# Refining a minibinder against a peptidase M14 domain

The binder covers an exposed strand, its flanking helices and nearby loops on a peptidase M14 domain-containing protein from Soboliphyme baturini. The first strand of this 74-residue minibinder pairs with the target strand, while its sheet and helix rest on either side.

Target sequence: MNRNFPCRFPQFCGGPLQPEVDAVIRWSRSVPFVLSANFHGGSTVANYPFDDTSTGIAQLQPTPDDALFRKLAHTYARAHKDMWISGYRCDVYPNGDMFYNGIVNGASWYTLSGGLQDWSYLNTNDFHLTIEMNCFKYPYASMLHRYWNEHKYSLLLFLDQVKI

Starting binder: MYVMFIFDFDDDDAPPPPEVYAEDEDDGRRVRIVIFKHEGRRRVFLYISSDDDDPDDLAALLARALPAVLALLS

Folding the sequences together gives this model.
């Protein structure tokens, strides 16, 4: 799904529009979402836009609403039992990602063009984060209840932010 | 007020799915669940709404919907 949304730098966004990407675009144009998250595996961090750079080289890329995105990401990360702890996460090849307080600007981590959170910011009024829930990129179904138990308070406090 | 959660544990570099299935749960006024299936993996989209912009109402809807979402992801 990622790498397929229209983006700021068309030379890095490619491929035919996937059906699920088209569906998300249609929903976002017909339903006034105000707060959203997509959930992935492979690390433990709350990621906020922007994800891309004009050069393809990783570099901090804040949105005009950077303070709000950092507040949202901190709210999520601090409610998790250990996401908020600064340091290396997941000893996967290549060795571990380093996060401070459990949040990261996507473009400062590694560049990704055509991502959903960037598209949402540029084309809607929806504040969208990408949450890396756990070090396992492809969790077994038996692990999903544990993920819920570890993330449920983060989700509840994230929802509470709709007041802003 | 509308909130969207997407549960996607698929490879970002995977080729486009050969088929996409979308299901809509009954009672779409406050909770809607949509499924995209590819090669035994599923992307589950949950969106919820509250008439009064009440975070506690949204949280209750999420808690009621989440068992169904987890079952669909398994």
């Amino acid at each position: 799904m990622n790498r397929n949304f229209p983006c700021r730098f068309p030379q890095f966004c490619g491929g035919p529009l996937q059906p699920e990407v088209d569906a998300v675009i249609r929903w976002s144009r017909s339903v006034p979402f105000v707060l959203s998250a997509n959930f992935h595996g492979g690390s433990t961090v709350a990621n906020y836009p922007f994800d891309d750079t004009s050069t393809g080289i990783a570099q901090l890329q804040p949105t005009p609403d950077d303070a709000l995105f950092r507040k949202l990401a901190h709210t999520y990360a601090r409610a998790h039992k250990d996401m908020w702890i600064s340091g290396y996460r997941c000893d996967v090849y290549p060795n571990g990602d380093m996060f401070y307080n459990g949040i990261v600007n996507g473009a400062s981590w590694y560049t990704l063009s055509g991502g959903l959170q960037d598209w949402s910011y540029l084309n809607t009024n929806d504040f969208h984060l990408t949450i890396e829930m756990n070090c396992f990129k492809y969790p077994y179904a038996s692990m999903l209840h544990r993920y819920w138990n570890e993330h449920k308070y983060s989700l509840l406090l994230f929802l509470d932010q709709v007041k802003i | 007020m509308y909130v969207m959660f997407i549960f996607d544990f698929d490879d970002d570099d995977a080729p486009p799915p050969p088929e996409v299935y979308a299901e809509d749960e009954d009672d779409g006024r406050r909770v809607r669940i949509v499924i995209f299936k590819h090669e035994g993996r599923r992307r589950v989209f949950l969106y919820i709404s509250s008439d009064d912009d009440d975070p506690d109402d949204l949280a209750a809807l999420l808690a009621r919907a989440l068992p169904a979402v987890l079952a669909l992801l398994s």

All structures and effects described here come from computation, not experiment. Each step alters the running best, and its mutations carry forward only where stated. Mutated residues always belong to the binder, and the partners they touch belong to the target.

## Step 1

Arginine goes in place of Pro55, a helix residue lying against Asp160 and Lys163. The variant is expected to bind on par with the starting design. Arg55 forms a salt bridge with Asp160, but the binder's sheet loses contacts, perhaps cancelling the benefit.

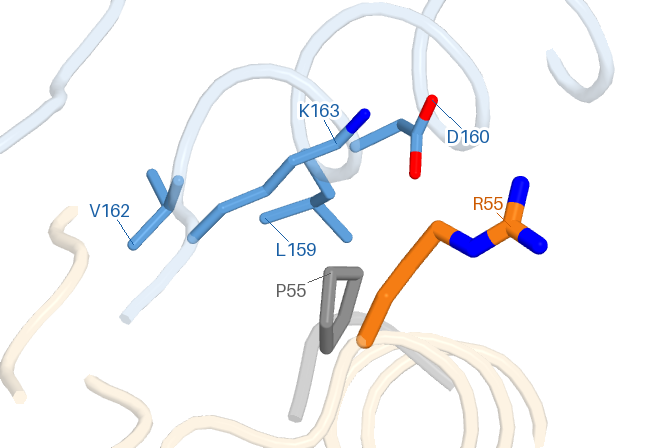
Arginine (orange) in place of Pro55 (gray), near target Asp160 and Lys163 (blue). Only one of the repeated predictions is pictured each time, with dashes for its possible hydrogen bonds; the discussion ignores those that don't recur across predictions.

## Step 2

Histidine goes in place of Asp10, proline in place of Asp53 and tyrosine in place of Leu66. Asp10 grazes Tyr138, loop residue Asp53 has no steady partner, and Leu66 meets Trp148 from the helix. The variant is predicted to be a compromised binder. It cannot be placed reliably on the target, so contacts offer no explanation.

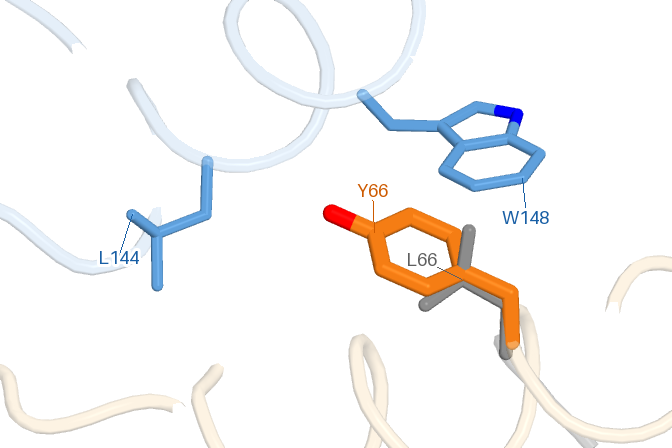
Tyrosine in place of Leu66, near target Leu144 and Trp148.

## Step 3

Tryptophan in place of Ile6 accompanies valine in place of Arg43. Ile6, on the pairing strand, touches target Met1 and Asn38; Arg43, on the fourth strand, touches the same methionine and forms a salt bridge with Glu20. In silico, affinity declines sharply, and no dependable binding mode emerges. Crowding by tryptophan or loss of the bridge could be responsible.

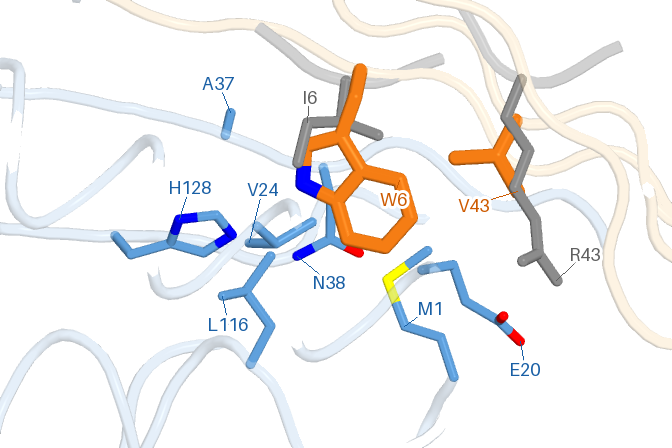
Tryptophan in place of Ile6 and valine in place of Arg43, near target Met1, Glu20 and Asn38.

## Step 4

Threonine goes in place of Val3, which nestles against Leu35 and Leu159, and asparagine in place of Asp12, a loop residue skimming the target's N-terminus. With both introduced, predicted affinity falls. The complex is uncertain, but threonine may bring a hydroxyl into a greasy site with nothing to bond to.

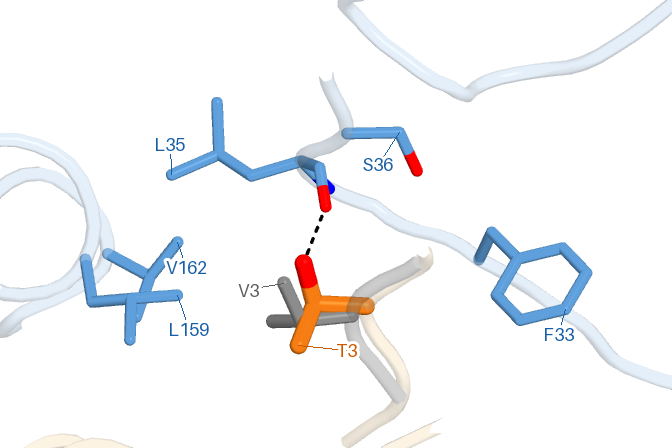
Threonine in place of Val3, near target Leu35 and Leu159.

## Step 5

Aspartate goes in place of Ala63, a helix residue with no lasting target contact. The variant shows stronger predicted binding and becomes the running best. Asp63 forms a salt bridge with Lys152, the likely source of the gain: a previously idle position now complements a target charge.

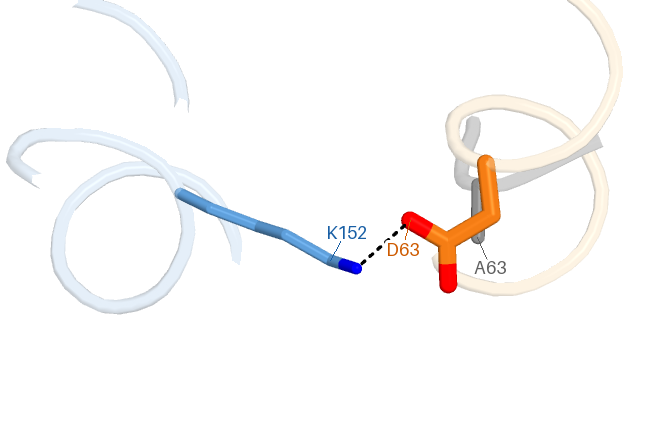
Aspartate in place of Ala63, near target Lys152.

## Step 6

Isoleucine goes in place of both Phe5 and Phe7, and asparagine in place of Arg43, the partner of Glu20. Both rings touch Phe39, and Phe5 also reaches Ala37, Leu155, Phe158 and Leu159. The variant is modelled as a severely compromised binder, with no trustworthy placement. The shorter, branched side chains may underfill the hydrophobic surface, though losing arginine could also matter.

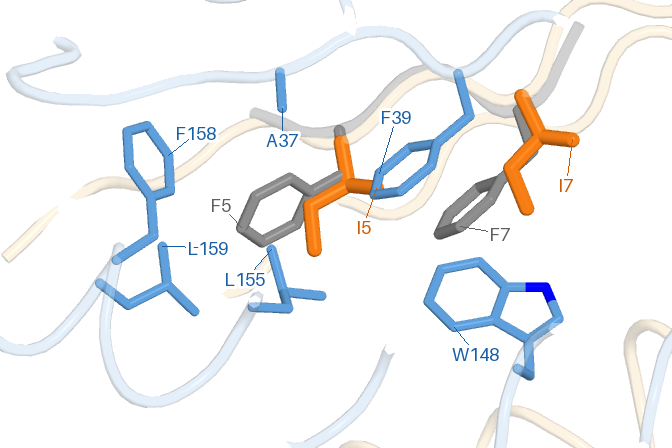
Isoleucine in place of Phe5 and Phe7, near target Phe39, Leu155 and Phe158.

## Step 7

Glutamate goes in place of Tyr47, which touches Phe33 from the fourth strand, and tyrosine in place of Leu66, beside Trp148. Computed affinity improves over the running best, and both mutations carry forward.

Glu47 hydrogen-bonds to Trp27 and lies against Val31 and Phe33, while Tyr66 retains the Trp148 contact. A carboxylate suits tryptophan's ring NH, but neither mutation can claim sole credit. Tyr66 evidently can be accommodated, despite step 2.

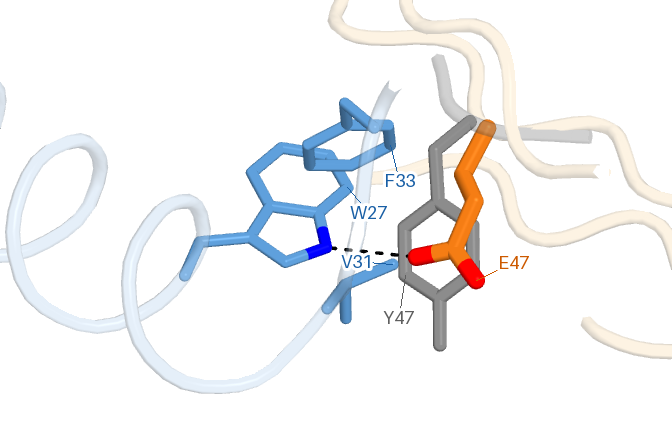
Glutamate in place of Tyr47, near target Trp27, Val31 and Phe33.

## Step 8

Tyrosine goes in place of Phe5, in the hydrophobic patch around Leu155, and leucine in place of Phe9, which sits among His40, Gly41, Met133, Pro139, Leu144 and Tyr147. With these introduced, predicted affinity falls steeply.

Tyr5 hydrogen-bonds to the Leu155 backbone but loses Leu159, and Leu9 keeps only His40 and Pro139. Burying a hydroxyl, thinning the packing, or both may outweigh the new bond.

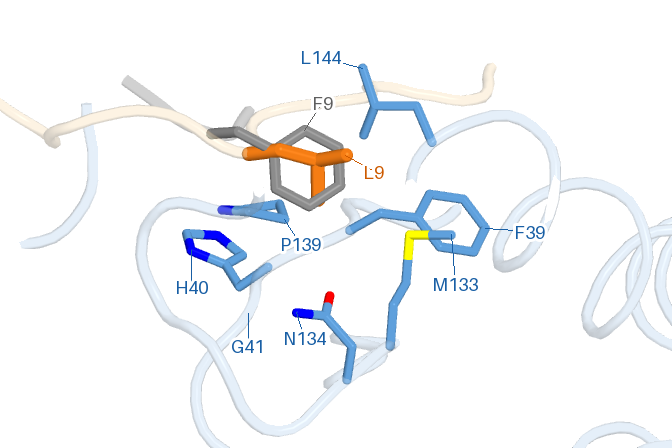
Leucine in place of Phe9, near target His40, Met133 and Pro139.

## Step 9

Glutamate goes in place of Val3, beside Leu35 and Leu159, and tyrosine in place of Leu70, which meets Leu144, His145 and Trp148 from the helix. The variant is expected to bind far more weakly, and its position is unresolved. As in step 4, polarity at position 3 is a plausible cause, although Tyr70 may also crowd its neighbours.

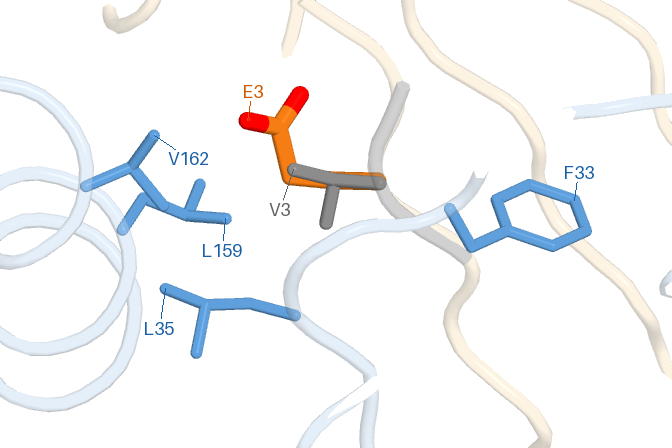
Glutamate in place of Val3, near target Leu35 and Leu159.

## Step 10

Histidine goes in place of Arg43, now only brushing target Met1 and Glu20, and threonine in place of Asp54, a loop residue without a steady partner. The variant is predicted to be a poorer binder. His43 settles against both target residues, but binder Asp8 loses its backbone hydrogen bond to Phe39. Frayed strand pairing may cost more than the packing returns.

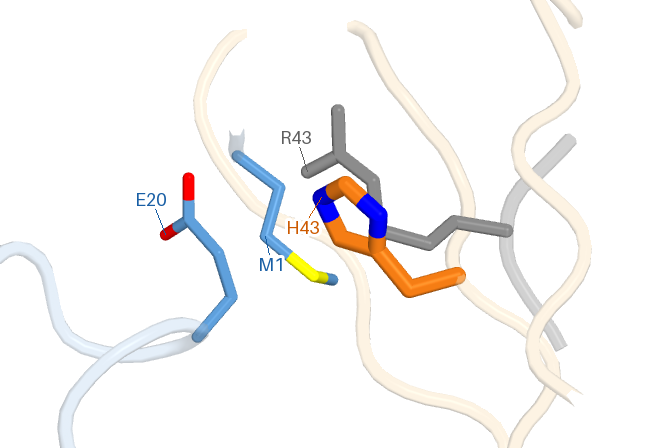
Histidine in place of Arg43, near target Met1 and Glu20.

## Step 11

Tyrosine goes in place of Phe9, in the pocket by Met133 and Pro139, and isoleucine in place of Leu58, which touches Leu159 and Val162. In silico, affinity drops greatly, leaving no reliable complex. The pocket may reject a hydroxyl, or isoleucine's branching may sit poorly in the binder's helix.

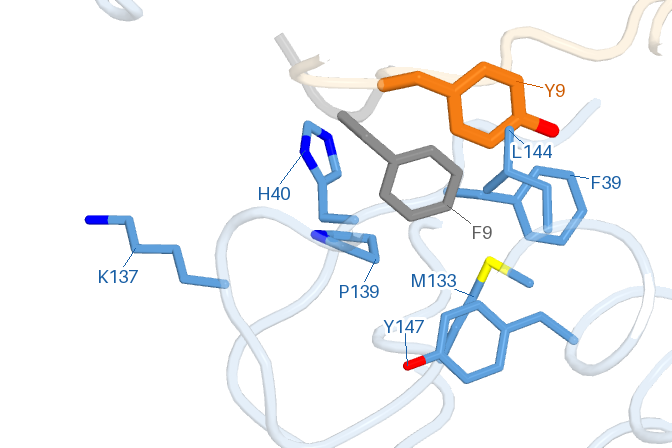
Tyrosine in place of Phe9, near target Met133, Pro139 and Tyr147.

## Step 12

Glutamine in place of Phe5 joins tryptophan in place of Phe9, altering the side chains that face Leu155 and Pro139, respectively. With this pair, modelled affinity plunges. No convincing arrangement emerges, but glutamine may be too polar for its site and tryptophan too large for its own.

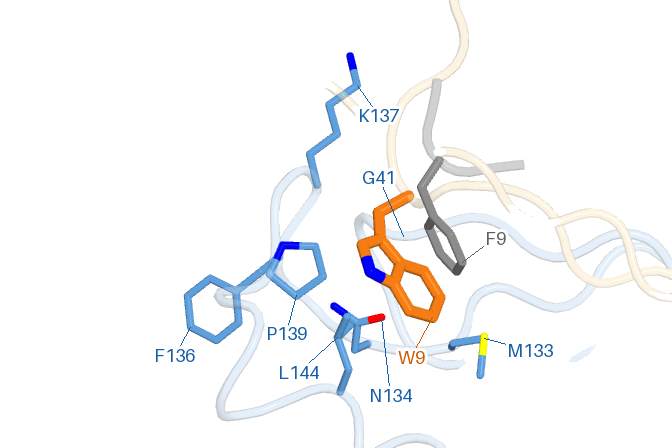
Tryptophan in place of Phe9, near target Met133, Pro139 and Leu144.

## Step 13

Phenylalanine goes in place of Val3, arginine in place of Pro55 and asparagine in place of Ala59. Val3 touches Leu35 and Leu159; on the helix, Pro55 meets Asp160 and Ala59 grazes Leu156 and Leu159. Stronger binding is expected, and all three enter the running best.

Phe3 adds Val34 and Val162 to valine's contacts, Arg55 forms a salt bridge with Asp160, and Asn59 hydrogen-bonds to Lys152. Arg55 alone makes little difference in step 1, so fuller hydrophobic packing or the new hydrogen bond may matter more.

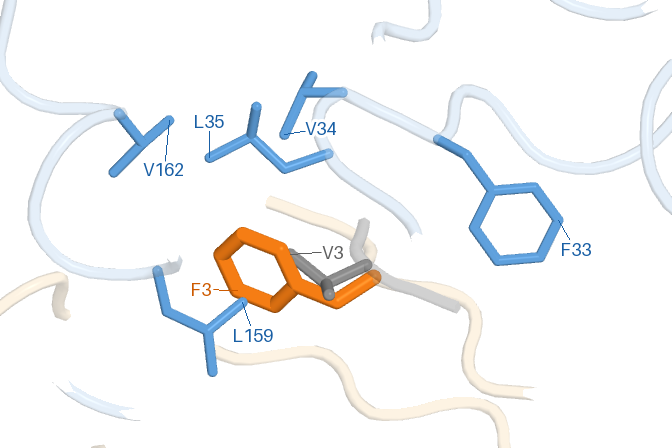
Phenylalanine in place of Val3, near target Val34, Leu35, Leu159 and Val162.

## Step 14

Leucine goes in place of Phe5, which now contacts Ala37, Phe39, Leu155 and Leu159. The variant is modelled as equivalent to the running best, and Phe5 stays. Leu5 holds only Phe39 and Leu155, suggesting that a suitably shaped hydrophobic side chain suffices without a ring.

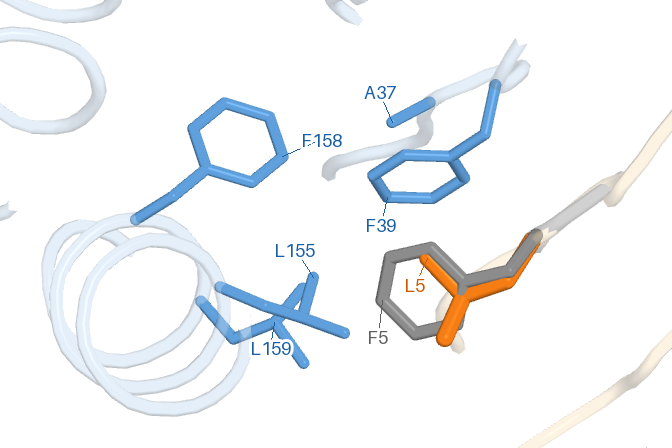
Leucine in place of Phe5, near target Phe39 and Leu155.

## Step 15

In the binder's sheet, isoleucine goes in place of Phe36, which leans on Trp27, and serine in place of Arg42, which hydrogen-bonds to the Pro139 backbone. Computed affinity declines. Ile36 merely skims Glu20 and Ser42 has no steady partner, so both replacements seem too short to preserve the old contacts.

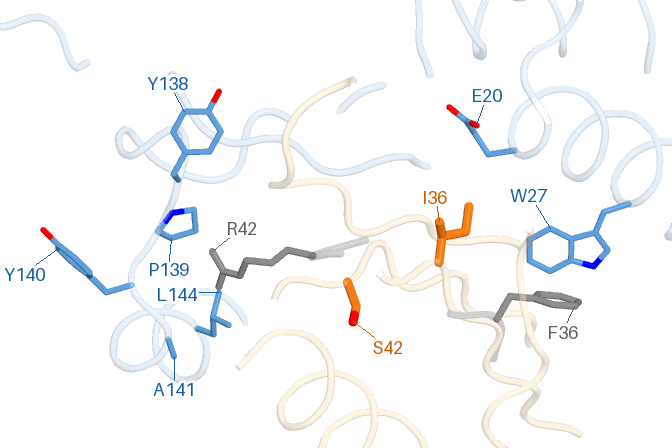
Serine in place of Arg42 and isoleucine in place of Phe36, near target Glu20, Trp27 and Pro139.

## Step 16

Leucine again goes in place of Phe5, beside Phe39 and Leu155, now with arginine in place of Pro15, a loop residue touching Glu20. With both introduced, predicted affinity holds steady, and neither is kept. Leu5 packs as before. Arg15 only brushes Pro19 and Glu20, showing that a nearby opposite charge does not guarantee a salt bridge.

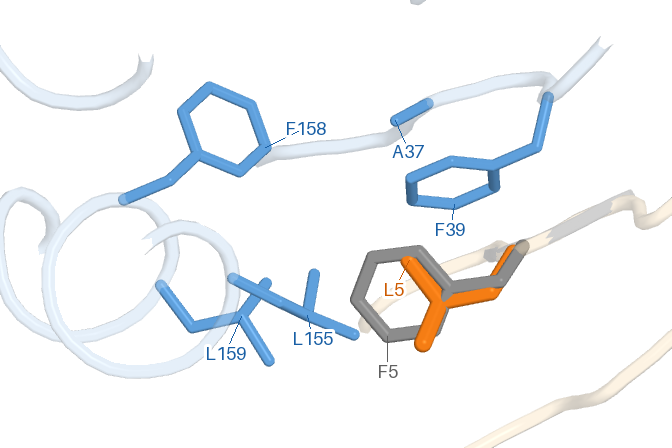
Leucine in place of Phe5, near target Ala37, Phe39 and Leu155.

## Step 17

In the binder's loops, methionine goes in place of Pro16, which grazes Pro19 and Glu20, and proline in place of Asp53, which touches Lys163. The variant is predicted to show stronger binding and becomes the running best.

Direct contacts do not explain this: Met16 has no steady partner and Pro53 scarcely reaches Lys163. Elsewhere, binder Phe9 trades His40 for Tyr140 and Ala141, and binder Asp10 gains Tyr138. Altered loop flexibility may let the end of the pairing strand resettle.

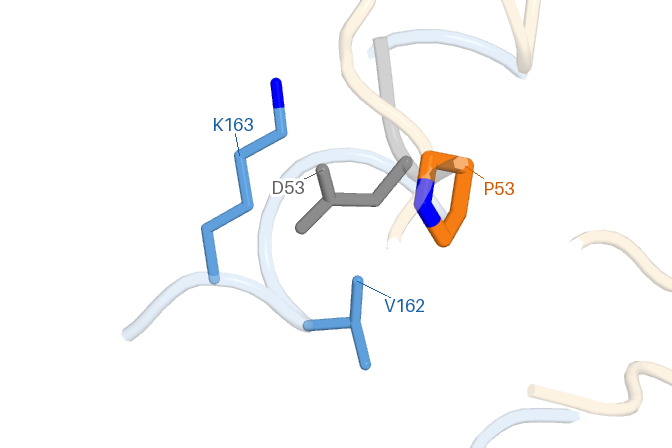
Proline in place of Asp53, near target Val162 and Lys163.

## Step 18

Lysine goes in place of Leu62, a helix residue surrounded by Trp148, Lys152, Leu155 and Leu156. The variant is predicted to be a badly compromised binder, with no credible placement. This lone mutation probably forces a charge into a hydrophobic seam, next to the like charge of target Lys152.

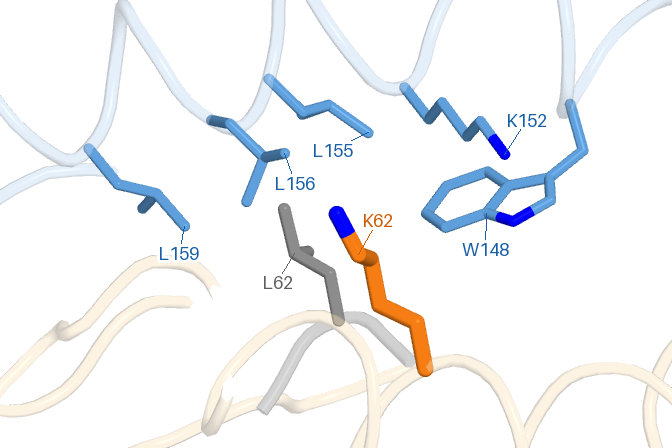
Lysine in place of Leu62, near target Trp148, Lys152, Leu155 and Leu156.

## Step 19

Leucine goes in place of Phe9, now against Pro139, Tyr140, Ala141 and Tyr147, and isoleucine in place of Leu46, which grazes Trp27 from the fourth strand. In silico, affinity is on par with the running best, which stays unchanged.

Leu9 contacts Pro139, Ala141 and Leu144, while Ile46 remains peripheral. This tolerance casts suspicion on Tyr5 in step 8, although the surrounding design has since changed.

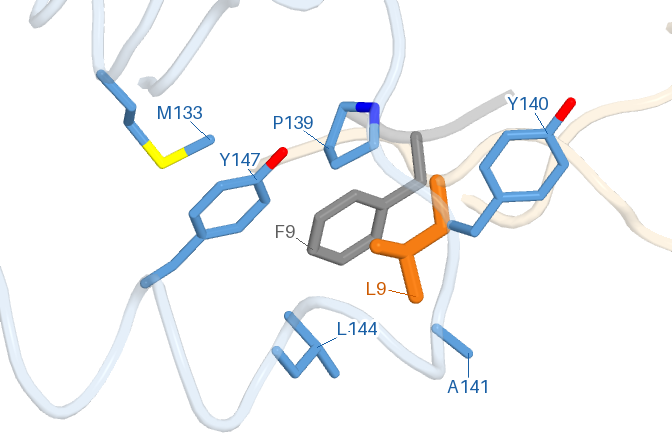
Leucine in place of Phe9, near target Pro139, Ala141 and Leu144.

## The resulting design and its lessons

The overall best comes from step 17 and is predicted to bind far better than the start, with a confidently modelled interface. It carries Phe3, Met16, Glu47, Pro53, Arg55, Asn59, Asp63 and Tyr66.

Final binder: MYFMFIFDFDDDDAPMPPEVYAEDEDDGRRVRIVIFKHEGRRRVFLEISSDDPDRDDLNALLDRAYPAVLALLS

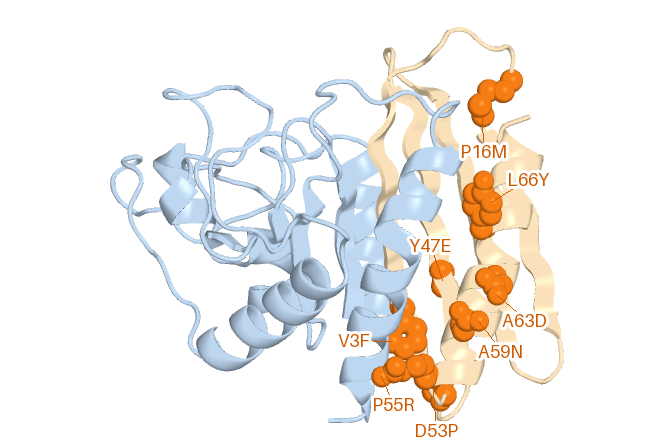
The final complex, with the target pale blue, the binder pale orange and side chains that differ from the start as orange spheres.

The predictions favor a binder strand that pairs with the target backbone from Val34 to Phe39 and presents hydrophobic side chains: phenylalanine at position 3, and phenylalanine or leucine at 5 and, in some settings, 9. On the binder's helix, Leu58, Leu62 and Tyr66 cover the target's nonpolar stripe from Leu144 to Leu159.

Around that core, they favor polar residues with definite partners: binder Asp63 and Asn59 with Lys152, Glu47 with Trp27, and Arg55 with Asp160. Only Asp63 shows a predicted gain in isolation.

They argue most directly against lysine at binder position 62. Combined mutations also caution against polar side chains at 3 or 5, larger rings at 6 or 9, and shorter side chains at 36, 42 or 43.